Side-chain swaps in a nanobody against a DUF1573 domain-containing protein

The site on this DUF1573 domain-containing protein from Kiritimatiellota poses a mixed chemical problem. It consists mostly of loops, where methionine and proline lie among charged side chains and exposed backbone, so a binder must cover nonpolar surface while satisfying polar groups. All structures here are modelled, and every binding outcome is a prediction drawn from them, not a measurement.

Target sequence: MMKRMVFLLAALLLPMLGKAVQGYKLVCDAPVYNFGTVDQTAVITNVFILRNEGDLTFPFKYIHTSCGCTKGRLEKRMIGPGEEVKLTAVYKAKNRSGRQKKSLRVIPMDSAEPAIVLYLEGFVNAP

Starting nanobody: DVQLQASGGGSVQAGGSLRLSCVASQNIVGKYVMGWYRQVPGSQRERVALIHLDIILYAGSVEGRFTISRDNAKNSIYLQMNNLKPEDSAVYYCRAINSGDYWGQGTQVTVSS

Predicted starting complex, target first:
């Protein structure tokens, strides 16, 4: 009786060390958008084309941006194998100056790690 | 600390049904990404179903046969498994994901032909 319980506990411990297989792979041919030099009145919009080159559906959770000046919106929540989708990124230059590099991290439902990181970069003139 | 308790496994003939339950120790089911995974000895755990807010994802091999659901008042998620096949035999685990990653103890499902 106890021998079967001990065996079950040992088996549970072994699988706890393994990681789940994700199975998707988001790619973008142009993951960095350079908006050049702009004034603080600028609002920059870029559309990133993402493709899932993996075998399993990508389950989108949210986009984490490096600052509130940057927002991103993914067109769909579920991106099937081989599917392309649009991510619209918006950067507001208000109250910024100098070199800018802002990240958008695309976070899946089934991992805390980003599946892809995209960037908006450029220079904002001082007032 | 989040603890998850899975139950409802057992033995069933092919074509039969089972309902798995997973109870969380904290009020997280409506907030965290919740899911069911399964593992055959010698393989990695595979994703079966996820639920987060109003979004549900199924593995292709179970779509149309399995249904994930949640009851926030009971702090529980469920997996209704219909039209079971021998290939569905595995240890089933519930999982909760936020900034951390929490796994329940497994519950064995055995489907005989």
């Amino acid at each position: 009786m106890m021998k079967r319980m001990v065996f079950l506990l040992a088996a549970l411990l072994l699988p706890m060390l393994g990681k789940a297989v994700q199975g998707y792979k988001l790619v973008c041919d142009a993951p960095v958008y350079n908006f050049g030099t702009v004034d603080q009145t600028a609002v920059i919009t870029n559309v990133f084309i993402l493709r899932n080159e993996g075998d399993l559906t990508f389950p989108f959770k949210y986009i984490h941006t490096s600052c509130g000046c940057t927002k991103g919106r993914l067109e769909k929540r579920m991106i099937g194998p081989g599917e392309e989708v649009k991510l619209t990124a918006v950067y507001k230059a208000k109250n910024r100056s100098g070199r800018q590099k802002k990240s958008l991290r695309v976070i899946p439902m089934d991992s805390a790690e980003p599946a892809i990181v995209l960037y908006l970069e450029g220079f904002v003139n001082a007032p | 600390d989040v603890q998850l308790q899975a139950s409802g496994g057992g033995s069933v003939q092919a074509g039969g049904s089972l309902r798995l339950s997973c109870v969380a120790s904290q009020n997280i089911v409506g907030k965290y990404v919740m899911g069911w995974y399964r593992q055959v000895p010698g393989s990695q755990r595979e994703r079966v179903a996820l639920i987060h807010l109003d979004i549900i994802l199924y593995a292709g091999s179970v779509e149309g046969r399995f249904t994930i659901s949640r009851d926030n008042a009971k702090n529980s998620i469920y997996l209704q498994m219909n039209n079971l096949k021998p290939e569905d035999s595995a240890v089933y685990y519930c999982r909760a994901i936020n900034s951390g990653d929490y796994w329940g103890q497994g519950t064995q499902v055995t489907v005989s032909s």

Numbering is sequential along each chain, not by an antibody scheme. Every swap is made in the binder, on the best design so far.

The first step puts leucine in place of both Ile55 and Ile56 in CDR2. Ile55 rests against target Arg77 and Met109, while Ile56 has no lasting contact. The variant is predicted to be a compromised binder. It finds no reliable placement, and either swap could be responsible.

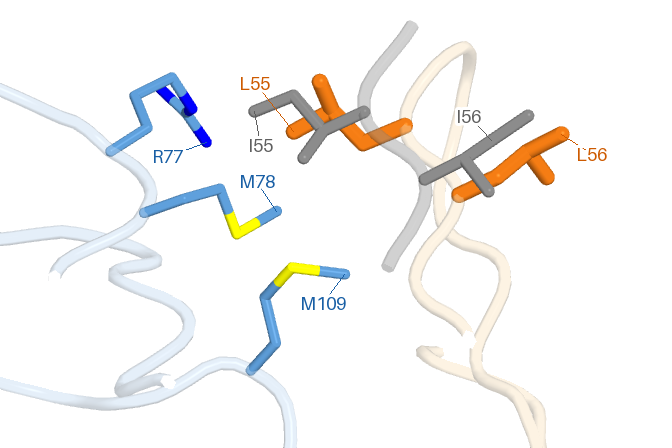
Leucine at binder positions 55 and 56, with old side chains gray, new ones orange, and target Arg77, Met78 and Met109 blue. Each close-up shows one of several predicted models, with close polar atoms joined by dashes; some don't hold up in repeat predictions, and the text doesn't count them.

The next step tests leucine in place of Ile56 alone. Compared with the best design so far, this swap is predicted to reduce affinity, and the binding mode becomes uncertain. Contacts do not explain this, though isoleucine's branching near the backbone may help shape the loop.

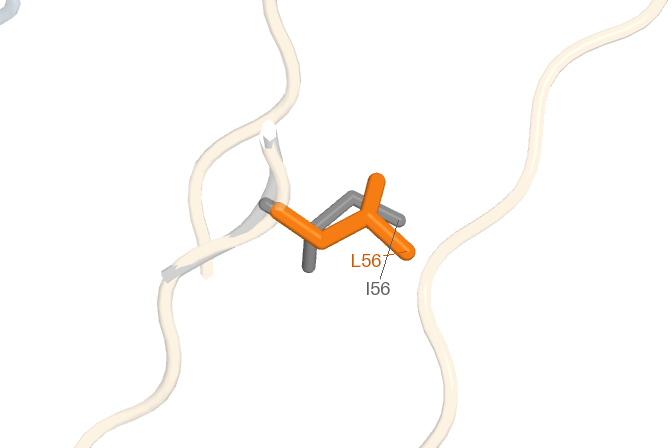
Leucine at binder position 56, overlaid on the earlier pose, with no target residue nearby.

Serine then goes in place of Asp54, another CDR2 residue without a steady target partner. With serine present, predicted binding falls. The model cannot settle on a complex, and any role for the aspartate is probably indirect.

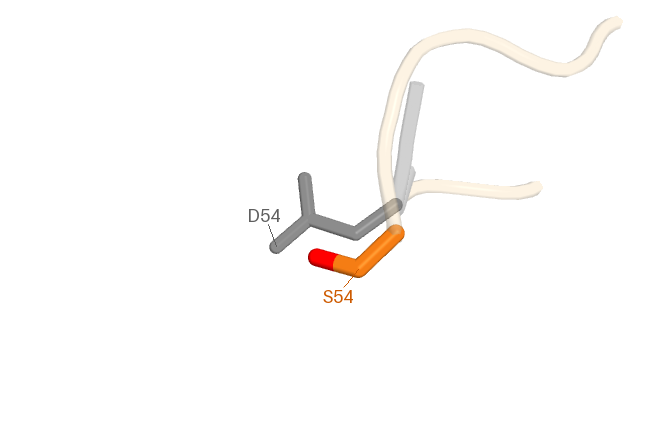
Serine at binder position 54, with no target residue close enough to draw.

Threonine in place of Val33 alters a CDR1 residue lying against target Lys61 and Met109. This swap improves the modelled grip and is carried forward. Thr33 still touches target Met109 and now hydrogen-bonds to its backbone, although binder Leu50 loses contact with that methionine. Threonine has nearly valine's shape, so the gain likely comes from its hydroxyl.

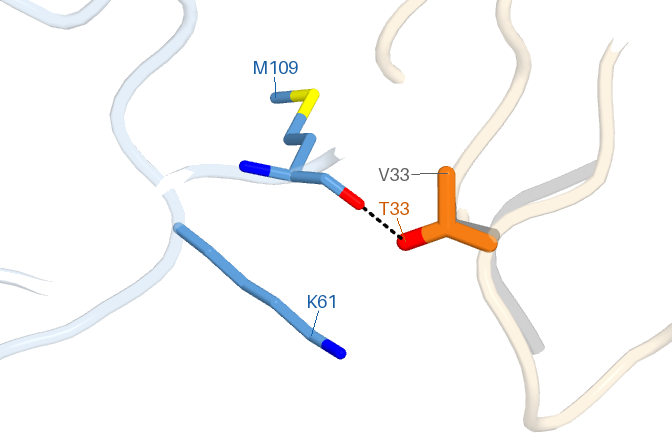
Threonine at binder position 33 beside target Lys61 and Met109.

The following step pairs isoleucine in place of Leu57, which now touches target Thr57 and Pro59, with proline in place of Ile97, a CDR3 residue against target Asp110 and Ser111. Binding is expected to decrease sharply. No dependable complex emerges. Proline may distort CDR3, but its effect cannot be separated from the isoleucine's.

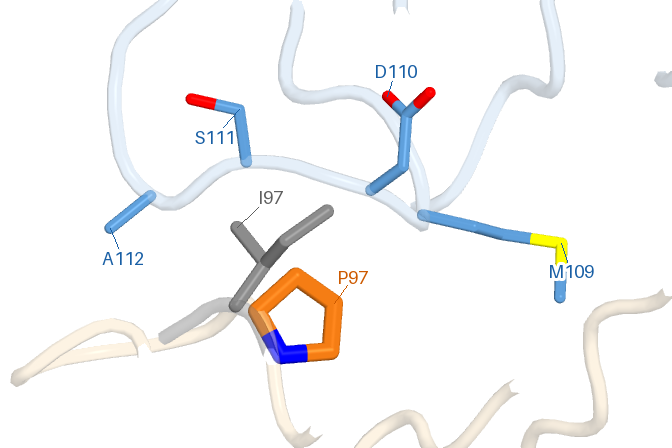
Proline at binder position 97 near target Met109, Asp110, Ser111 and Ala112.

Next come serine in place of Leu50, a CDR2 residue against target Asp110, and histidine in place of Leu57, beside target Thr57 and Pro59. Modelled with the target, the variant appears much weaker. Its position is unresolved, perhaps because both swaps trade nonpolar packing for polar groups.

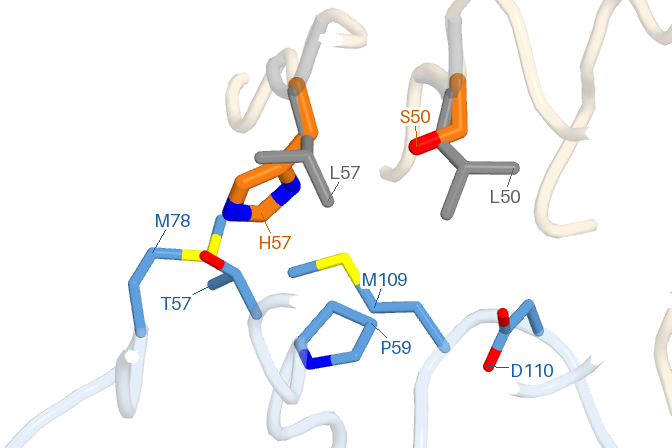
Serine at binder position 50 and histidine at 57, overlaid on the earlier pose near target Thr57, Pro59, Met109 and Asp110.

Another step puts arginine in place of Leu50, next to target Asp110. The variant is predicted to be a severely compromised binder, with no clear docking. Although arginine could in principle pair with the aspartate, binder Arg47 already does so, and the space may suit a compact nonpolar group.

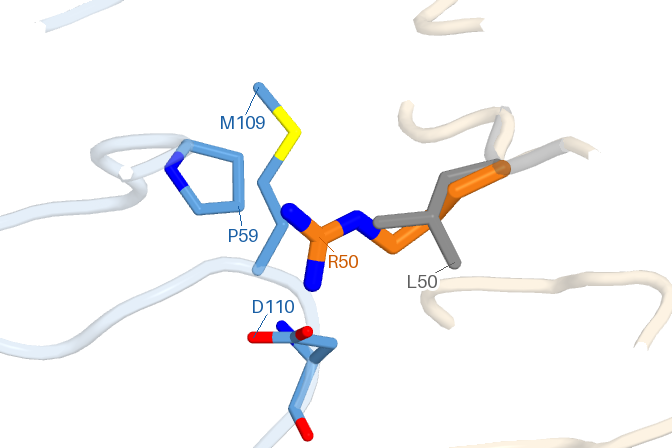
Arginine at binder position 50, overlaid on the earlier pose near target Pro59, Met109 and Asp110.

Glutamine in place of Leu50 is then combined with valine in place of Leu57, changing the residues against target Asp110 and against target Thr57 and Pro59. The pair is predicted to reduce affinity greatly. No trustworthy arrangement results, and added polarity at 50, shorter reach at 57, or both could be the cause.

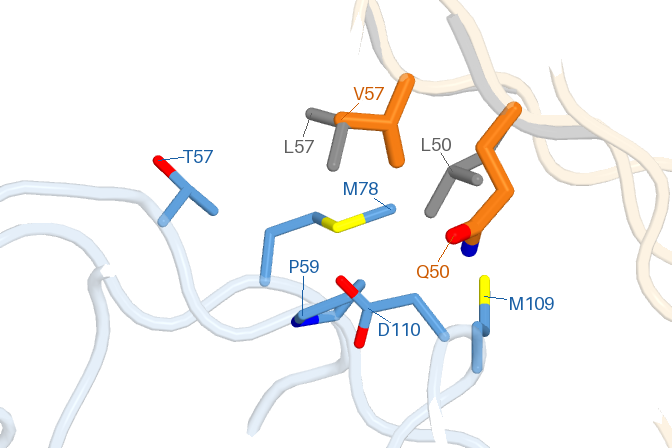
Glutamine at binder position 50 and valine at 57, overlaid on the earlier pose near target Thr57, Pro59, Met78 and Asp110.

The next step puts phenylalanine in place of Leu57, beside target Thr57 and Pro59, and threonine in place of Ser99, a CDR3 residue that grazes target Ala112. With both present, predicted binding rises, and both are kept. Phe57 retains leucine's contacts and also reaches target Met78, while Thr99 still only brushes the alanine. Binder Thr33 gains a hydrogen bond to target Lys61, and binder Leu50 regains target Met109. The ring's broader surface is a plausible cause, but neither swap is tested alone.

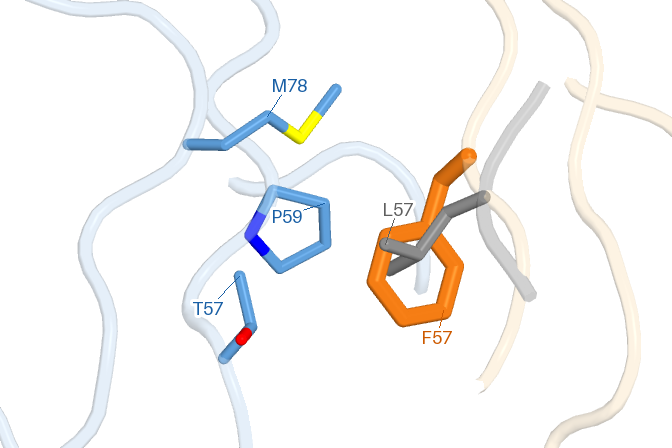
Phenylalanine at binder position 57 with target Thr57, Pro59 and Met78.

Glycine in place of His52 removes a CDR2 ring that now leans on target Lys61. This swap greatly loosens the modelled grip, leaving the complex ill defined. Glycine probably leaves the lysine uncovered and may also make the loop more flexible.

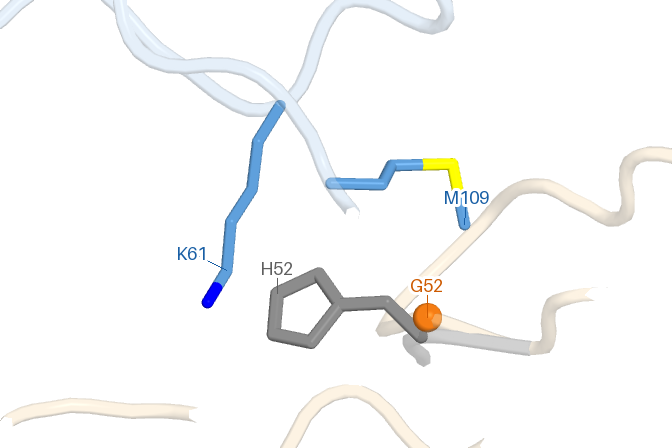
Glycine at binder position 52, overlaid on the earlier pose near target Lys61 and Met109.

Asparagine then goes in place of Thr33, which hydrogen-bonds to target Lys61 and to the Met109 backbone while touching that methionine. Binding is expected to drop steeply. The model offers no firm placement. Asparagine can also form hydrogen bonds, so the site seems to require the compact, branched shape that threonine shares with valine.

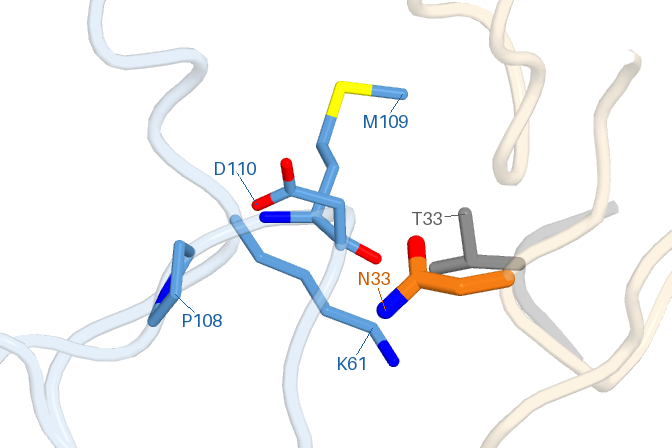
Asparagine at binder position 33, overlaid on the earlier pose near target Lys61, Pro108, Met109 and Asp110.

Histidine in place of Arg95 changes a CDR3 residue that hydrogen-bonds to the backbone of target Asp110. In the modelled complex, the variant appears weaker. His95 has no steady partner, probably because it is too short. Binder Ile97 loses target Asp110 and gains Ala112, and a new backbone hydrogen bond between binder Arg45 and target Val21 evidently does not compensate.

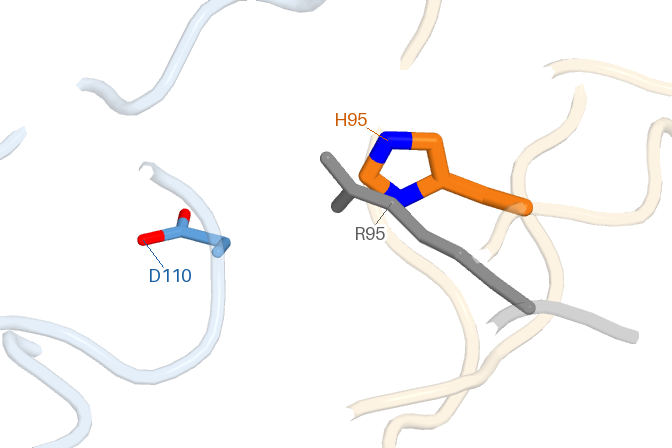
Histidine at binder position 95 near target Asp110.

The following step combines valine in place of Leu50, which touches target Met109 and Asp110, with phenylalanine in place of His52, against target Lys61. The variant is predicted to be a far poorer binder, and its orientation is uncertain. Valine may underfill its space, or phenylalanine may lack a useful ring nitrogen, but the pairing leaves this open.

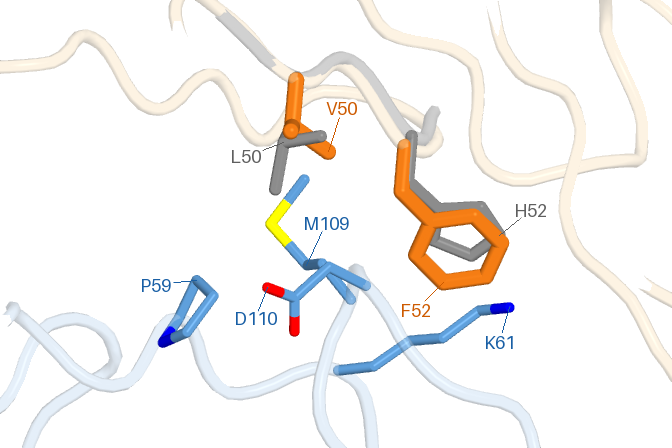
Valine at binder position 50 and phenylalanine at 52, overlaid on the earlier pose near target Pro59, Lys61, Met109 and Asp110.

Valine in place of Thr33 and leucine in place of Phe57 restore the starting residues. Thr33 hydrogen-bonds to target Lys61 and Met109, and Phe57 covers target Thr57, Pro59 and Met78. The reversal is predicted to reduce affinity greatly. Leu57 touches the same residues as the ring, but Val33 keeps only packing contacts, and binder His52 loses target Lys61. The missing hydrogen bonds fit the earlier result at 33, although the smaller residue at 57 may contribute.

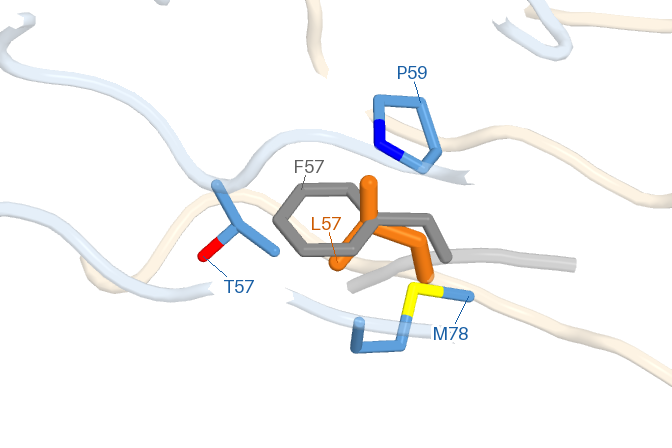
Leucine at binder position 57 with target Thr57, Pro59 and Met78.

Next, valine goes in place of Ile55, which lies against target Arg77 and Met109. With valine present, predicted binding falls. Val55 keeps both partners, while binder Phe57 loses target Pro59. The shorter side chain may fill the space less completely, though the contacts give no clear explanation.

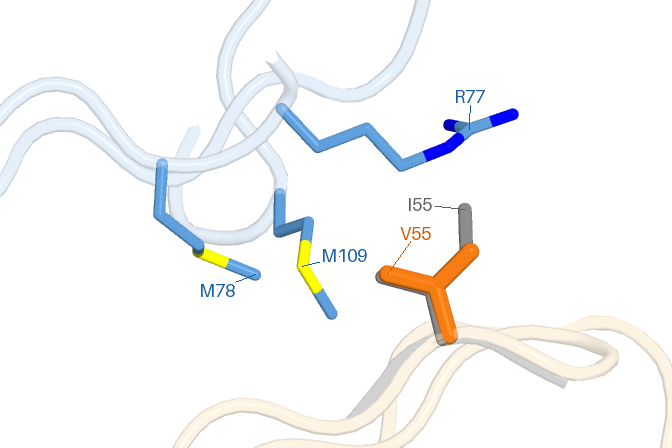
Valine at binder position 55 with target Arg77, Met78 and Met109.

Tyrosine in place of Leu50 brings a ring to the position against target Met109 and Asp110. This swap severely loosens the modelled grip, and no credible complex forms. Tyrosine is likely too bulky, which together with the other swaps here suggests a space closely matched to leucine.

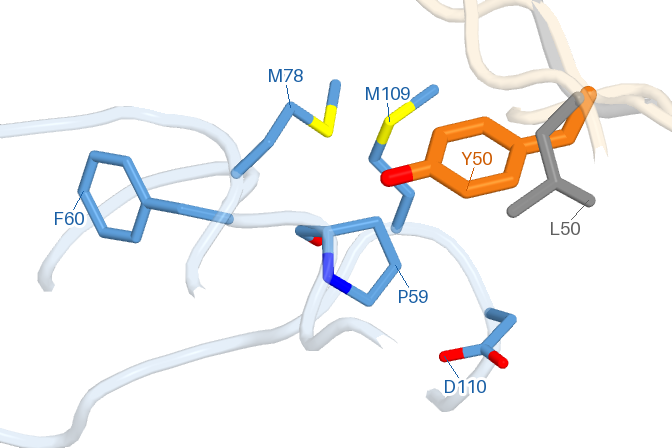
Tyrosine at binder position 50, overlaid on the earlier pose near target Pro59, Phe60, Met109 and Asp110.

Tryptophan then goes in place of His52, against target Lys61. Binding is expected to increase, and the variant becomes the best design so far. Trp52 keeps the lysine contact and extends to target Tyr62, although binder Phe57 loses target Pro59. The indole probably offers more surface to both residues while retaining a ring nitrogen.

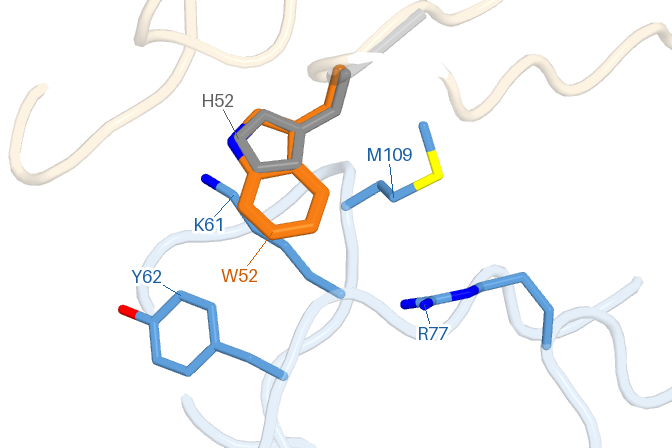
Tryptophan at binder position 52 with target Lys61, Tyr62, Arg77 and Met109.

Glycine in place of Arg95 removes the side chain bonded to the backbone of target Asp110. The modelled variant appears much weaker. Gly95 makes no lasting contact, and binder Leu50 loses target Pro59, while binder Phe57 regains that proline and binder Arg47 packs against target Asp110. As with histidine, losing arginine's long-reaching hydrogen bond is the likely cost.

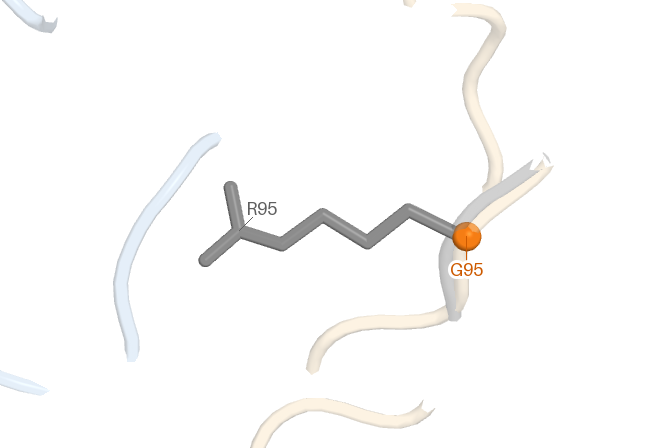
Glycine at binder position 95, with the old binder overlaid on the new pose and no target residue nearby.

Another step pairs aspartate in place of Trp52, which touches target Lys61 and Tyr62, with tryptophan in place of Ile97, against target Asp110 and Ser111. The variant is predicted to be a badly compromised binder and has no reliable placement. Aspartate gives up the ring surface and tryptophan may crowd the target loop, but neither effect is isolated.

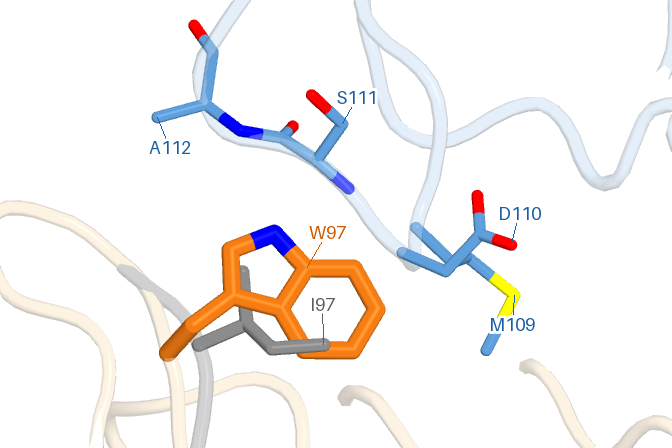
Tryptophan at binder position 97, overlaid on the earlier pose near target Met109, Asp110, Ser111 and Ala112.

The best design overall carries Thr33, Trp52, Phe57 and Thr99. Its interface is modelled with confidence, and it is predicted to bind far better than the starting nanobody.

Final sequence: DVQLQASGGGSVQAGGSLRLSCVASQNIVGKYTMGWYRQVPGSQRERVALIWLDIIFYAGSVEGRFTISRDNAKNSIYLQMNNLKPEDSAVYYCRAINTGDYWGQGTQVTVSS

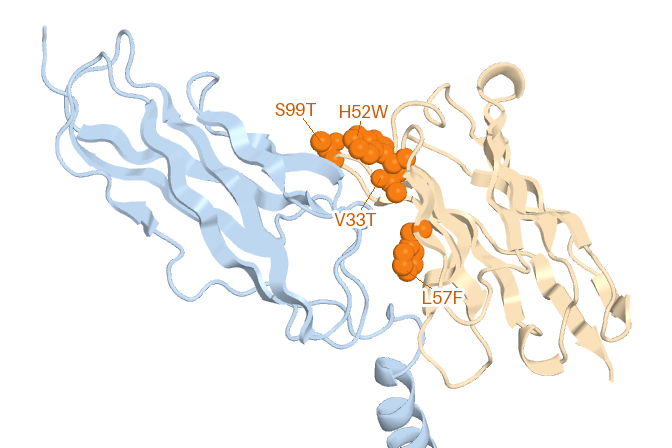
The final complex, with the target pale blue, the binder pale orange and the changed side chains as orange spheres.

The predictions favor a binder that surrounds target Met109 and Asp110 with closely fitted packing and hydrogen bonds. Position 33 wants a small, branched hydroxyl side chain that bonds to target Lys61 and the Met109 backbone. Position 95 wants arginine to reach the target Asp110 backbone. Leucine suits 50, against target Pro59, Met109 and Asp110, and isoleucine suits 55, against target Arg77 and Met109. Tryptophan is favored at 52, over target Lys61 and Tyr62, as is phenylalanine at 57, over target Thr57 and Met78, though the latter gains only alongside Thr99.

Binder Ile97 packs against target Asp110 and Ser111 but is never varied alone. The framework contacts are untested: Arg47 forms a salt bridge with target Asp110 and bonds to the target Thr57 backbone, while Gln44 and Arg45 hold target Val21. The predictions argue against arginine or tyrosine at 50, asparagine at 33, and shorter side chains at 52, 55 or 95. They also favor retaining binder Asp54 and Ile56, even though neither steadily touches the target.